# Mutating a minibinder against a Rhodobacterales DUF4440 protein

Target, a DUF4440 domain-containing protein from Rhodobacterales (possibly a single domain of it): MTSFIKPTALSLAIATAFFSTSLNADPREDALGVIHDMASAMGNGQVARVVNSYTQDGLLVLNKTDFRGPEMLTAAYTEFAAISPDIRFEYEDLHITGDIALHIAPWSMTGTAPDGTAVIDSGLSVVVLQKQTDGEWQILMDLPHAEASDQE

Starting design, an 87-residue minibinder: MDFSEVFERVYKNASPEDKELAESLLELAFPIIRDYYGDEAVEELTEEDYDELAEYIKNFDSLEEFLVGIVKFLKEKFGIDFRKKRR

The site was a largely hydrophobic face of the target's strands, including I100, L102, V126, V128, M141 and L143, with Y91, D93, H95 and E147 around it. The binder covered it with helix 2, helix 5 and a C-terminal loop. All structures and outcomes here were computed, and none was tested in the laboratory.

Each mutant was made from, and compared with, the incumbent, the best design up to that point. All mutations were in the binder.

## L25M and I32A

Combining L25M and I32A in helix 2 brought a large predicted loss. M25 still lay against target V128 and A32 against target H95, and the binder's loop even gained backbone hydrogen bonds to target Y91. The contacts did not explain the drop, though a flexible methionine or a small alanine may have filled the space less well.

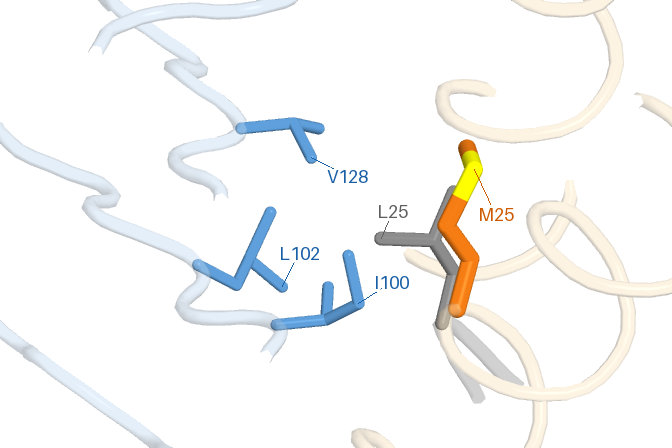
L25M beside target I100, L102 and V128, with the old side chain gray, the new one orange and target residues blue. In every panel, a dashed line is a polar contact in that particular model; the discussion ignores those that don't recur across predictions.

## S24K

S24K left predicted binding about the same. The lysine, in helix 2, kept serine's contact with target I100 and added a salt bridge to target D99. Such pairs often yield little when water competes for both charges. The mutation was not kept.

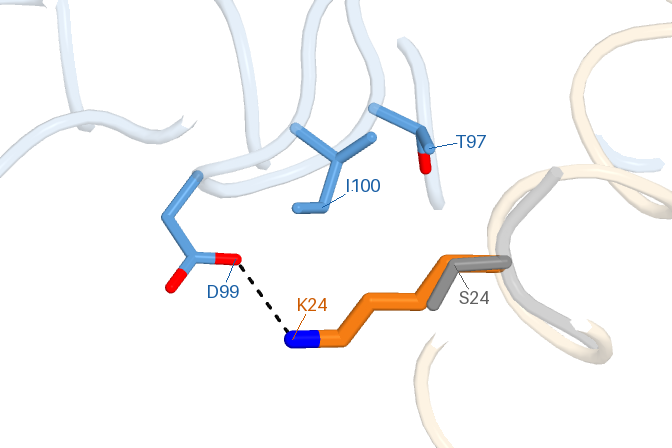
S24K near target T97, D99 and I100, with the old binder laid onto the new pose.

## K84Q

By the model, the K84Q mutant was about as likely to bind as the incumbent. Both side chains at this loop position only grazed target Y91, so the charge seemed dispensable. Binder E64 picked up contacts with target L59 and M141, but the incumbent stayed.

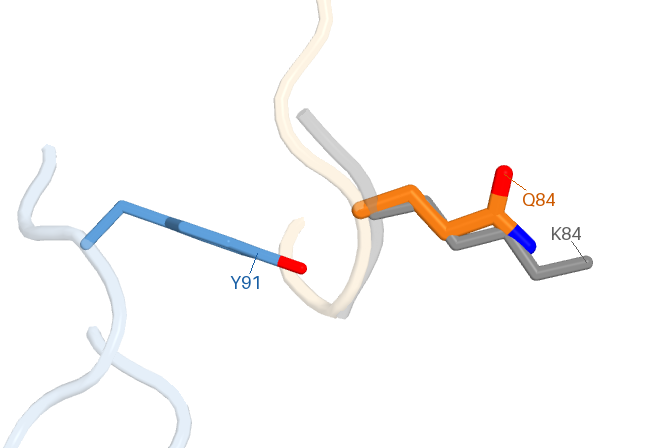
K84Q beside target Y91.

## Y36K

Y36K was expected to reduce affinity. The tyrosine in helix 2 had brushed target D93, whereas the lysine made no lasting target contact. A positive charge near that aspartate was evidently not enough, and the lost ring may have helped support the binder's own fold.

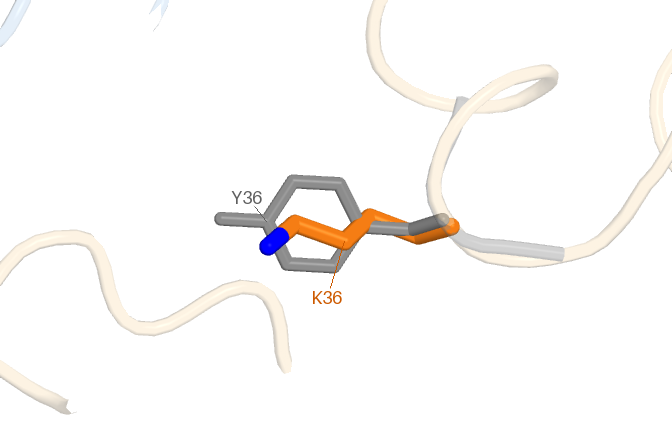
Y36K, with the old binder laid onto the new pose and no target residue close enough to draw.

## L21F and L67F

With L21F in helix 2 and L67F in helix 5, the mutant was predicted to bind far worse. F21 lost leucine's contacts with target I100 and L140, while F67 kept target V126 and V128 but traded L143 for M141. The binder shifted, drawing its L28 away from target H95 and I96. One or both rings were probably too bulky for the spaces the leucines had occupied.

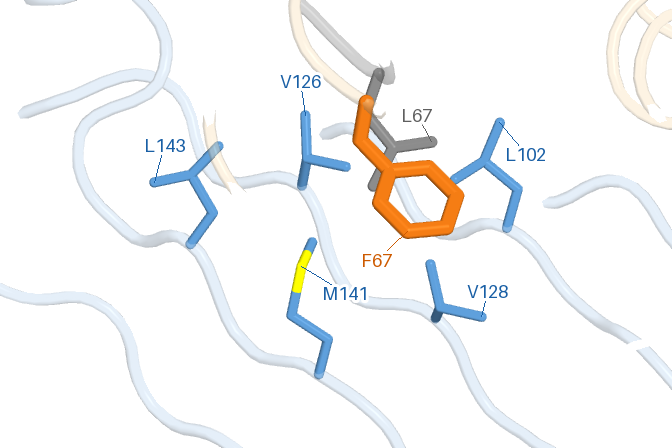
L67F among target L102, V126, V128, M141 and L143.

## Y36R and K85P

Y36R and K85P together gave a predicted gain. R36 formed a salt bridge with target D93, where tyrosine had made only glancing contact and lysine nothing steady. Arginine's longer reach and broad charged group may explain the difference. In the loop, P85 rested on target Y91 as lysine had, and may have stiffened the backbone.

Neither mutation could be credited alone. Although binder R86 now sat near the like-charged target R28, this mutant became the incumbent.

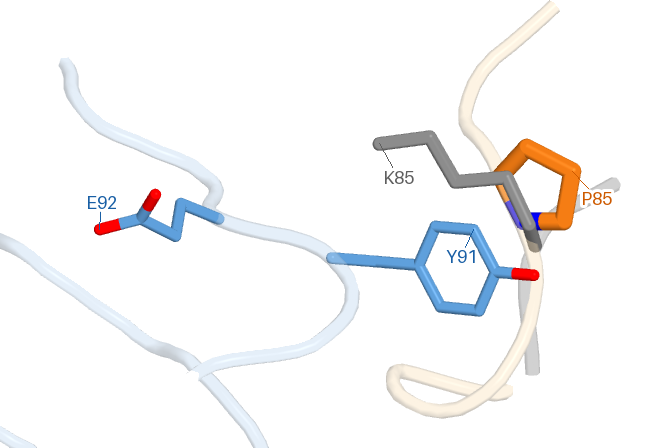
K85P beside target Y91 and E92.

## V68T and K75V

V68T and K75V, both in helix 5, were predicted to diminish binding sharply, and the model could not place the mutant reliably. V68 had lightly touched target L143 and A146, and K75 had formed a salt bridge with target E147. Lost charge pairing or a hydroxyl beside a nonpolar patch could have been responsible, and both new residues also favor helices poorly.

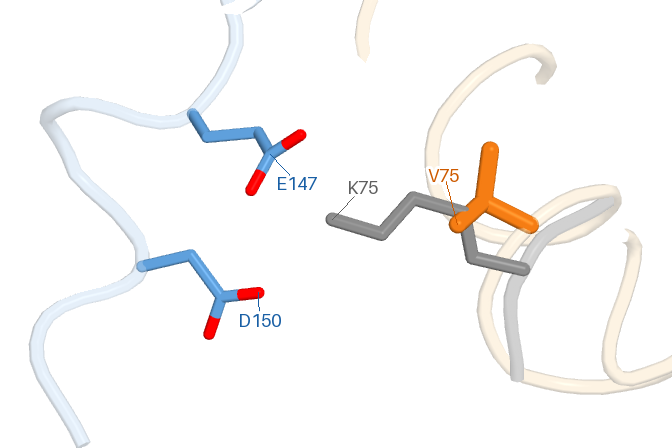
K75V near target E147 and D150, with the mutant laid onto the earlier design's pose.

## L28V

L28V alone produced a large predicted loss. From helix 2, leucine had spanned target H95, I96, T97 and L102. The shorter valine kept H95 and L102 but no longer reached I96 or T97, and new contacts elsewhere did not compensate. Hydrophobic character without leucine's length appeared insufficient here.

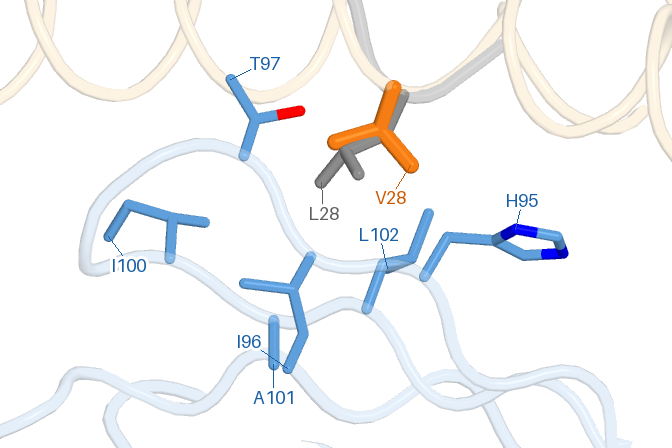
L28V among target H95, I96, T97, I100, A101 and L102.

## E27D and K84F

The mutant carrying E27D and K84F was much less likely to bind, by the model, and had no dependable pose. E27 in helix 2 had only skimmed target T97, as K84 had target Y91, so those contacts did not account for the loss. Aspartate may have weakened the helix, or phenylalanine may have disturbed a loop that had accepted glutamine.

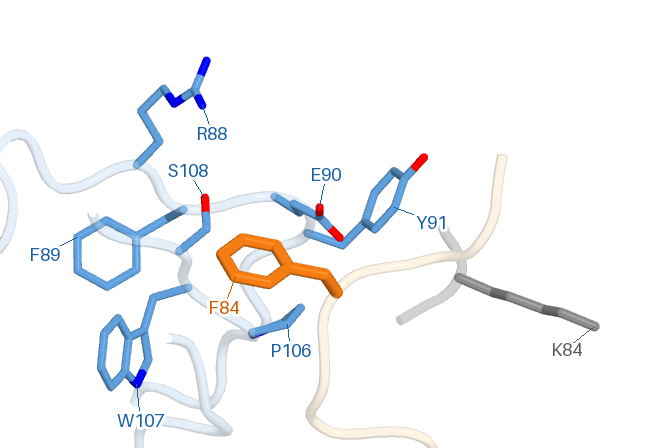
K84F near target Y91, P106 and neighboring residues, with the mutant laid onto the earlier design's pose.

## L67R and K72R

L67R and K72R in helix 5 were expected to reduce affinity greatly, and the binding mode became uncertain. L67 had been seated against target L102 and V126, whereas K72 had no consistent target partner. Putting a charge on that hydrophobic surface was the likelier cause, although the pair did not isolate it.

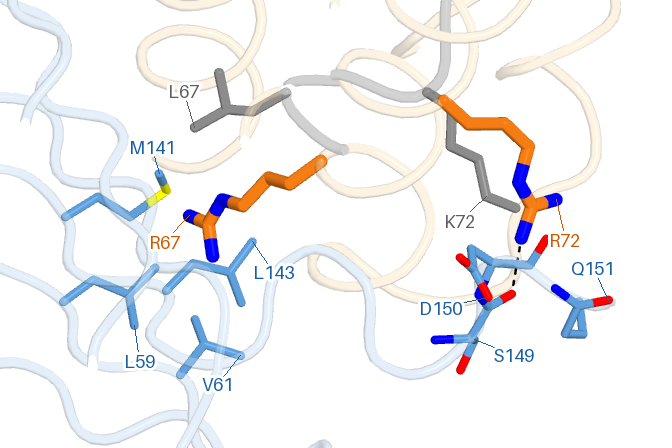
L67R and K72R with nearby target residues, including L59, V61, M141, L143 and D150.

## P85L

The P85L mutant was predicted to bind much worse, with no trustworthy placement on the target. Proline had lain against target Y91, and its ring may have held the loop in shape. Since lysine had also reached Y91 in the starting design, proline was not essential for that contact, but leucine's branched bulk may have fitted poorly.

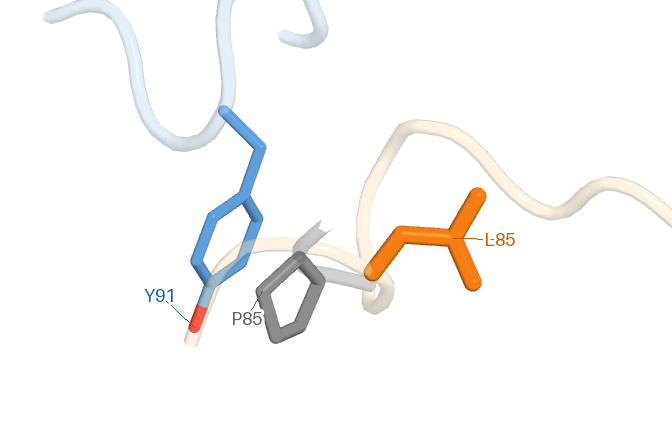
P85L beside target Y91, with the mutant laid onto the earlier design's pose.

## R83V and R86L

A large predicted loss followed R83V and R86L in the loop, leaving the pose unresolved. R83 had touched target P106 and paired with target E147, while R86 had paired with target D93. Hydrophobic replacements could form neither salt bridge, which plausibly outweighed any relief of repulsion between binder R86 and target R28.

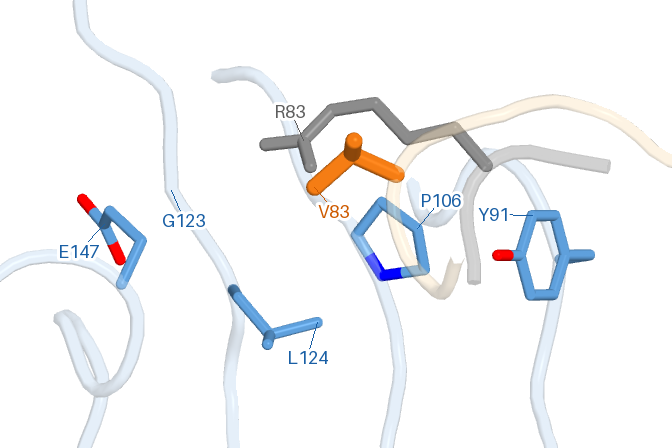
R83V among target Y91, P106, G123, L124 and E147.

## P31L

P31L was predicted to boost binding. Proline had packed against target H95, whereas leucine made only light contact with target H95, I96 and T97. Elsewhere, binder V68 settled onto target A146, and binder R86 was no longer close to target R28.

The leucine's own contacts hardly explained the gain. Proline interrupts a helix's backbone hydrogen bonding, so removing it may have steadied helix 2. This mutant became the incumbent, carrying Y36R and K85P forward.

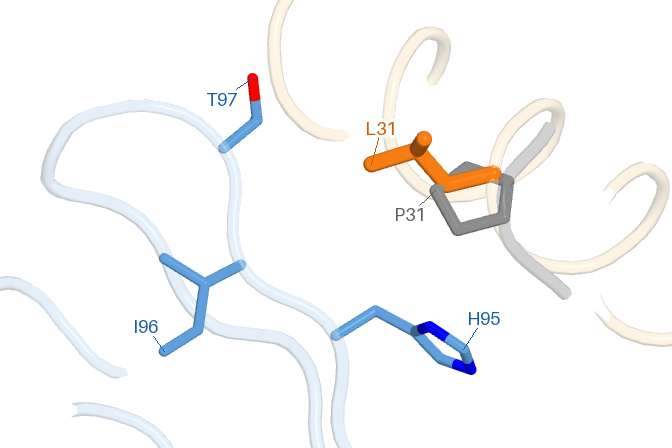
P31L beside target H95, I96 and T97.

## E64H

E64H made no appreciable difference to predicted affinity. In helix 5, histidine kept glutamate's contacts with target V61 and L143, added target L59, and removed a negative charge near target D66. Binder V68 lost its contact with target A146, perhaps offsetting any benefit. The incumbent was retained.

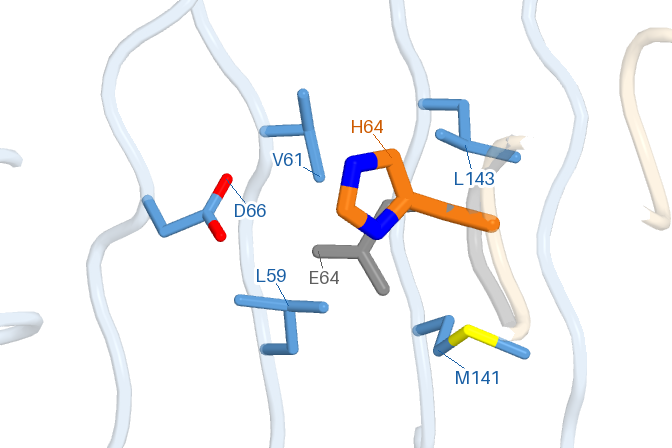
E64H near target L59, V61, D66, M141 and L143, with the old binder laid onto the new pose.

## E64H and R83S

Pairing E64H with R83S also left predicted binding essentially unchanged, and neither was adopted. H64 lay against target V61, M141 and L143, while S83 only brushed target Y91, P106 and L124. Both R83 and binder K75 lost their salt bridges to target E147, and binder V68 again left target A146.

The E147 bridges thus looked dispensable in this background. The earlier losses with K75V and R83V may have owed more to the valines or to their accompanying mutations.

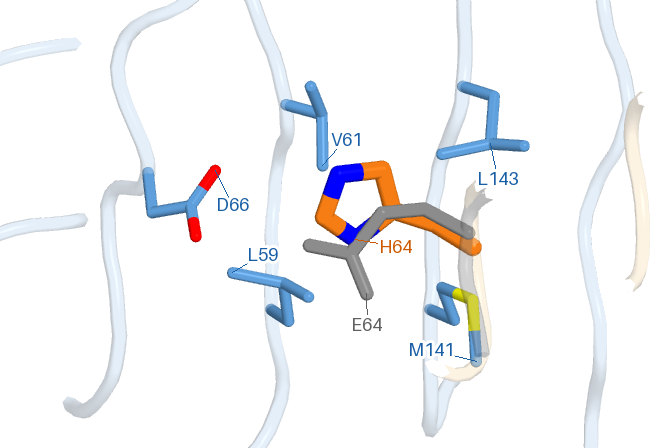
E64H among target L59, V61, D66, M141 and L143.

## L28Y and V68M

By the model, L28Y with V68M made binding far less likely, and no convincing pose emerged. L28 had fitted against target H95, I96, T97 and L102, and V68 against target A146. Both replacements were larger, so crowding at either position was a plausible cause.

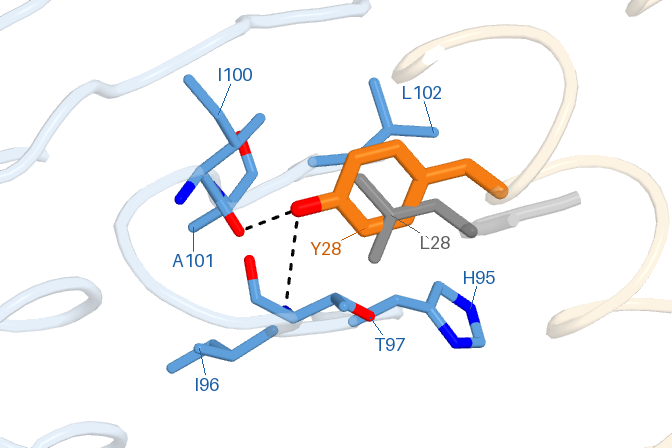
L28Y among target H95, I96, T97, I100, A101 and L102.

## E55D and L63M

E55D and L63M were predicted to be roughly neutral and were not kept. Position 55, in helix 4, had no regular target contact with either acid. In helix 5, M63 touched target M141 more lightly than leucine had, and binder L67 and V68 lost contact with target L102 and A146, respectively. This modest loosening appeared tolerable.

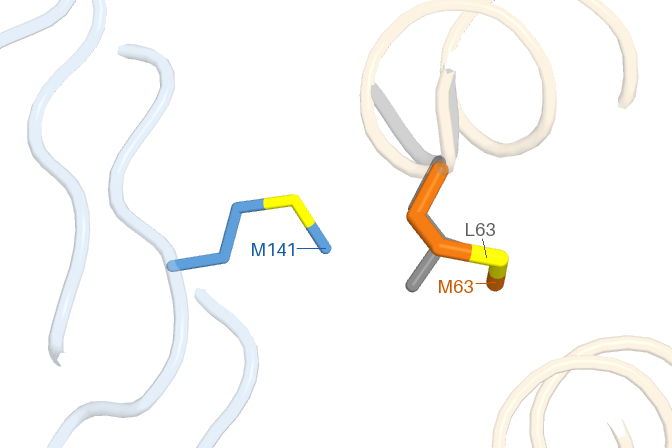
L63M beside target M141.

## The best design

The best design carried P31L, Y36R and K85P. It was predicted to bind far better than the starting design, with a confidently modelled interface.

Final sequence: MDFSEVFERVYKNASPEDKELAESLLELAFLIIRDRYGDEAVEELTEEDYDELAEYIKNFDSLEEFLVGIVKFLKEKFGIDFRKPRR

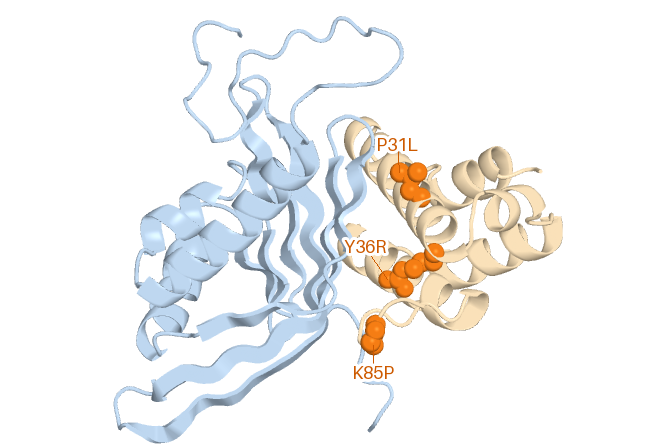
The final complex, with the target pale blue, the binder pale orange and side chains that differ from the start as orange spheres.

## What the target wants

The predictions favored medium-sized aliphatic side chains on the strand face. Binder L28, against target H95, I96, T97 and L102, was the clearest case, since shortening it alone was very costly. Binder L21, L25, I32, L67 and V68 completed this surface, and F82 lay on target D93, I104 and L124. Mutants with aromatic rings at 21, 28 or 67, or arginine at 67, fared badly, though each carried a second mutation.

Around that core, the predictions favored binder R36 and R86 paired with target D93, P85 against target Y91, and leucine over proline at 31. The evidence for R36 and R86 came from double mutants. Lysine at 36 and leucine at 85 were substitutions to avoid, and every mutant that added a large or branched hydrophobic residue to the loop suffered a large predicted loss.

Binder positions 24, 55, 63 and 64 tolerated the changes tried, as did 83 and 84 when the replacement was polar. Adding a salt bridge to target D99 or losing those to target E147 mattered little. Overall, the model favored well-fitted leucines, an uninterrupted helix 2 and arginines within reach of target D93.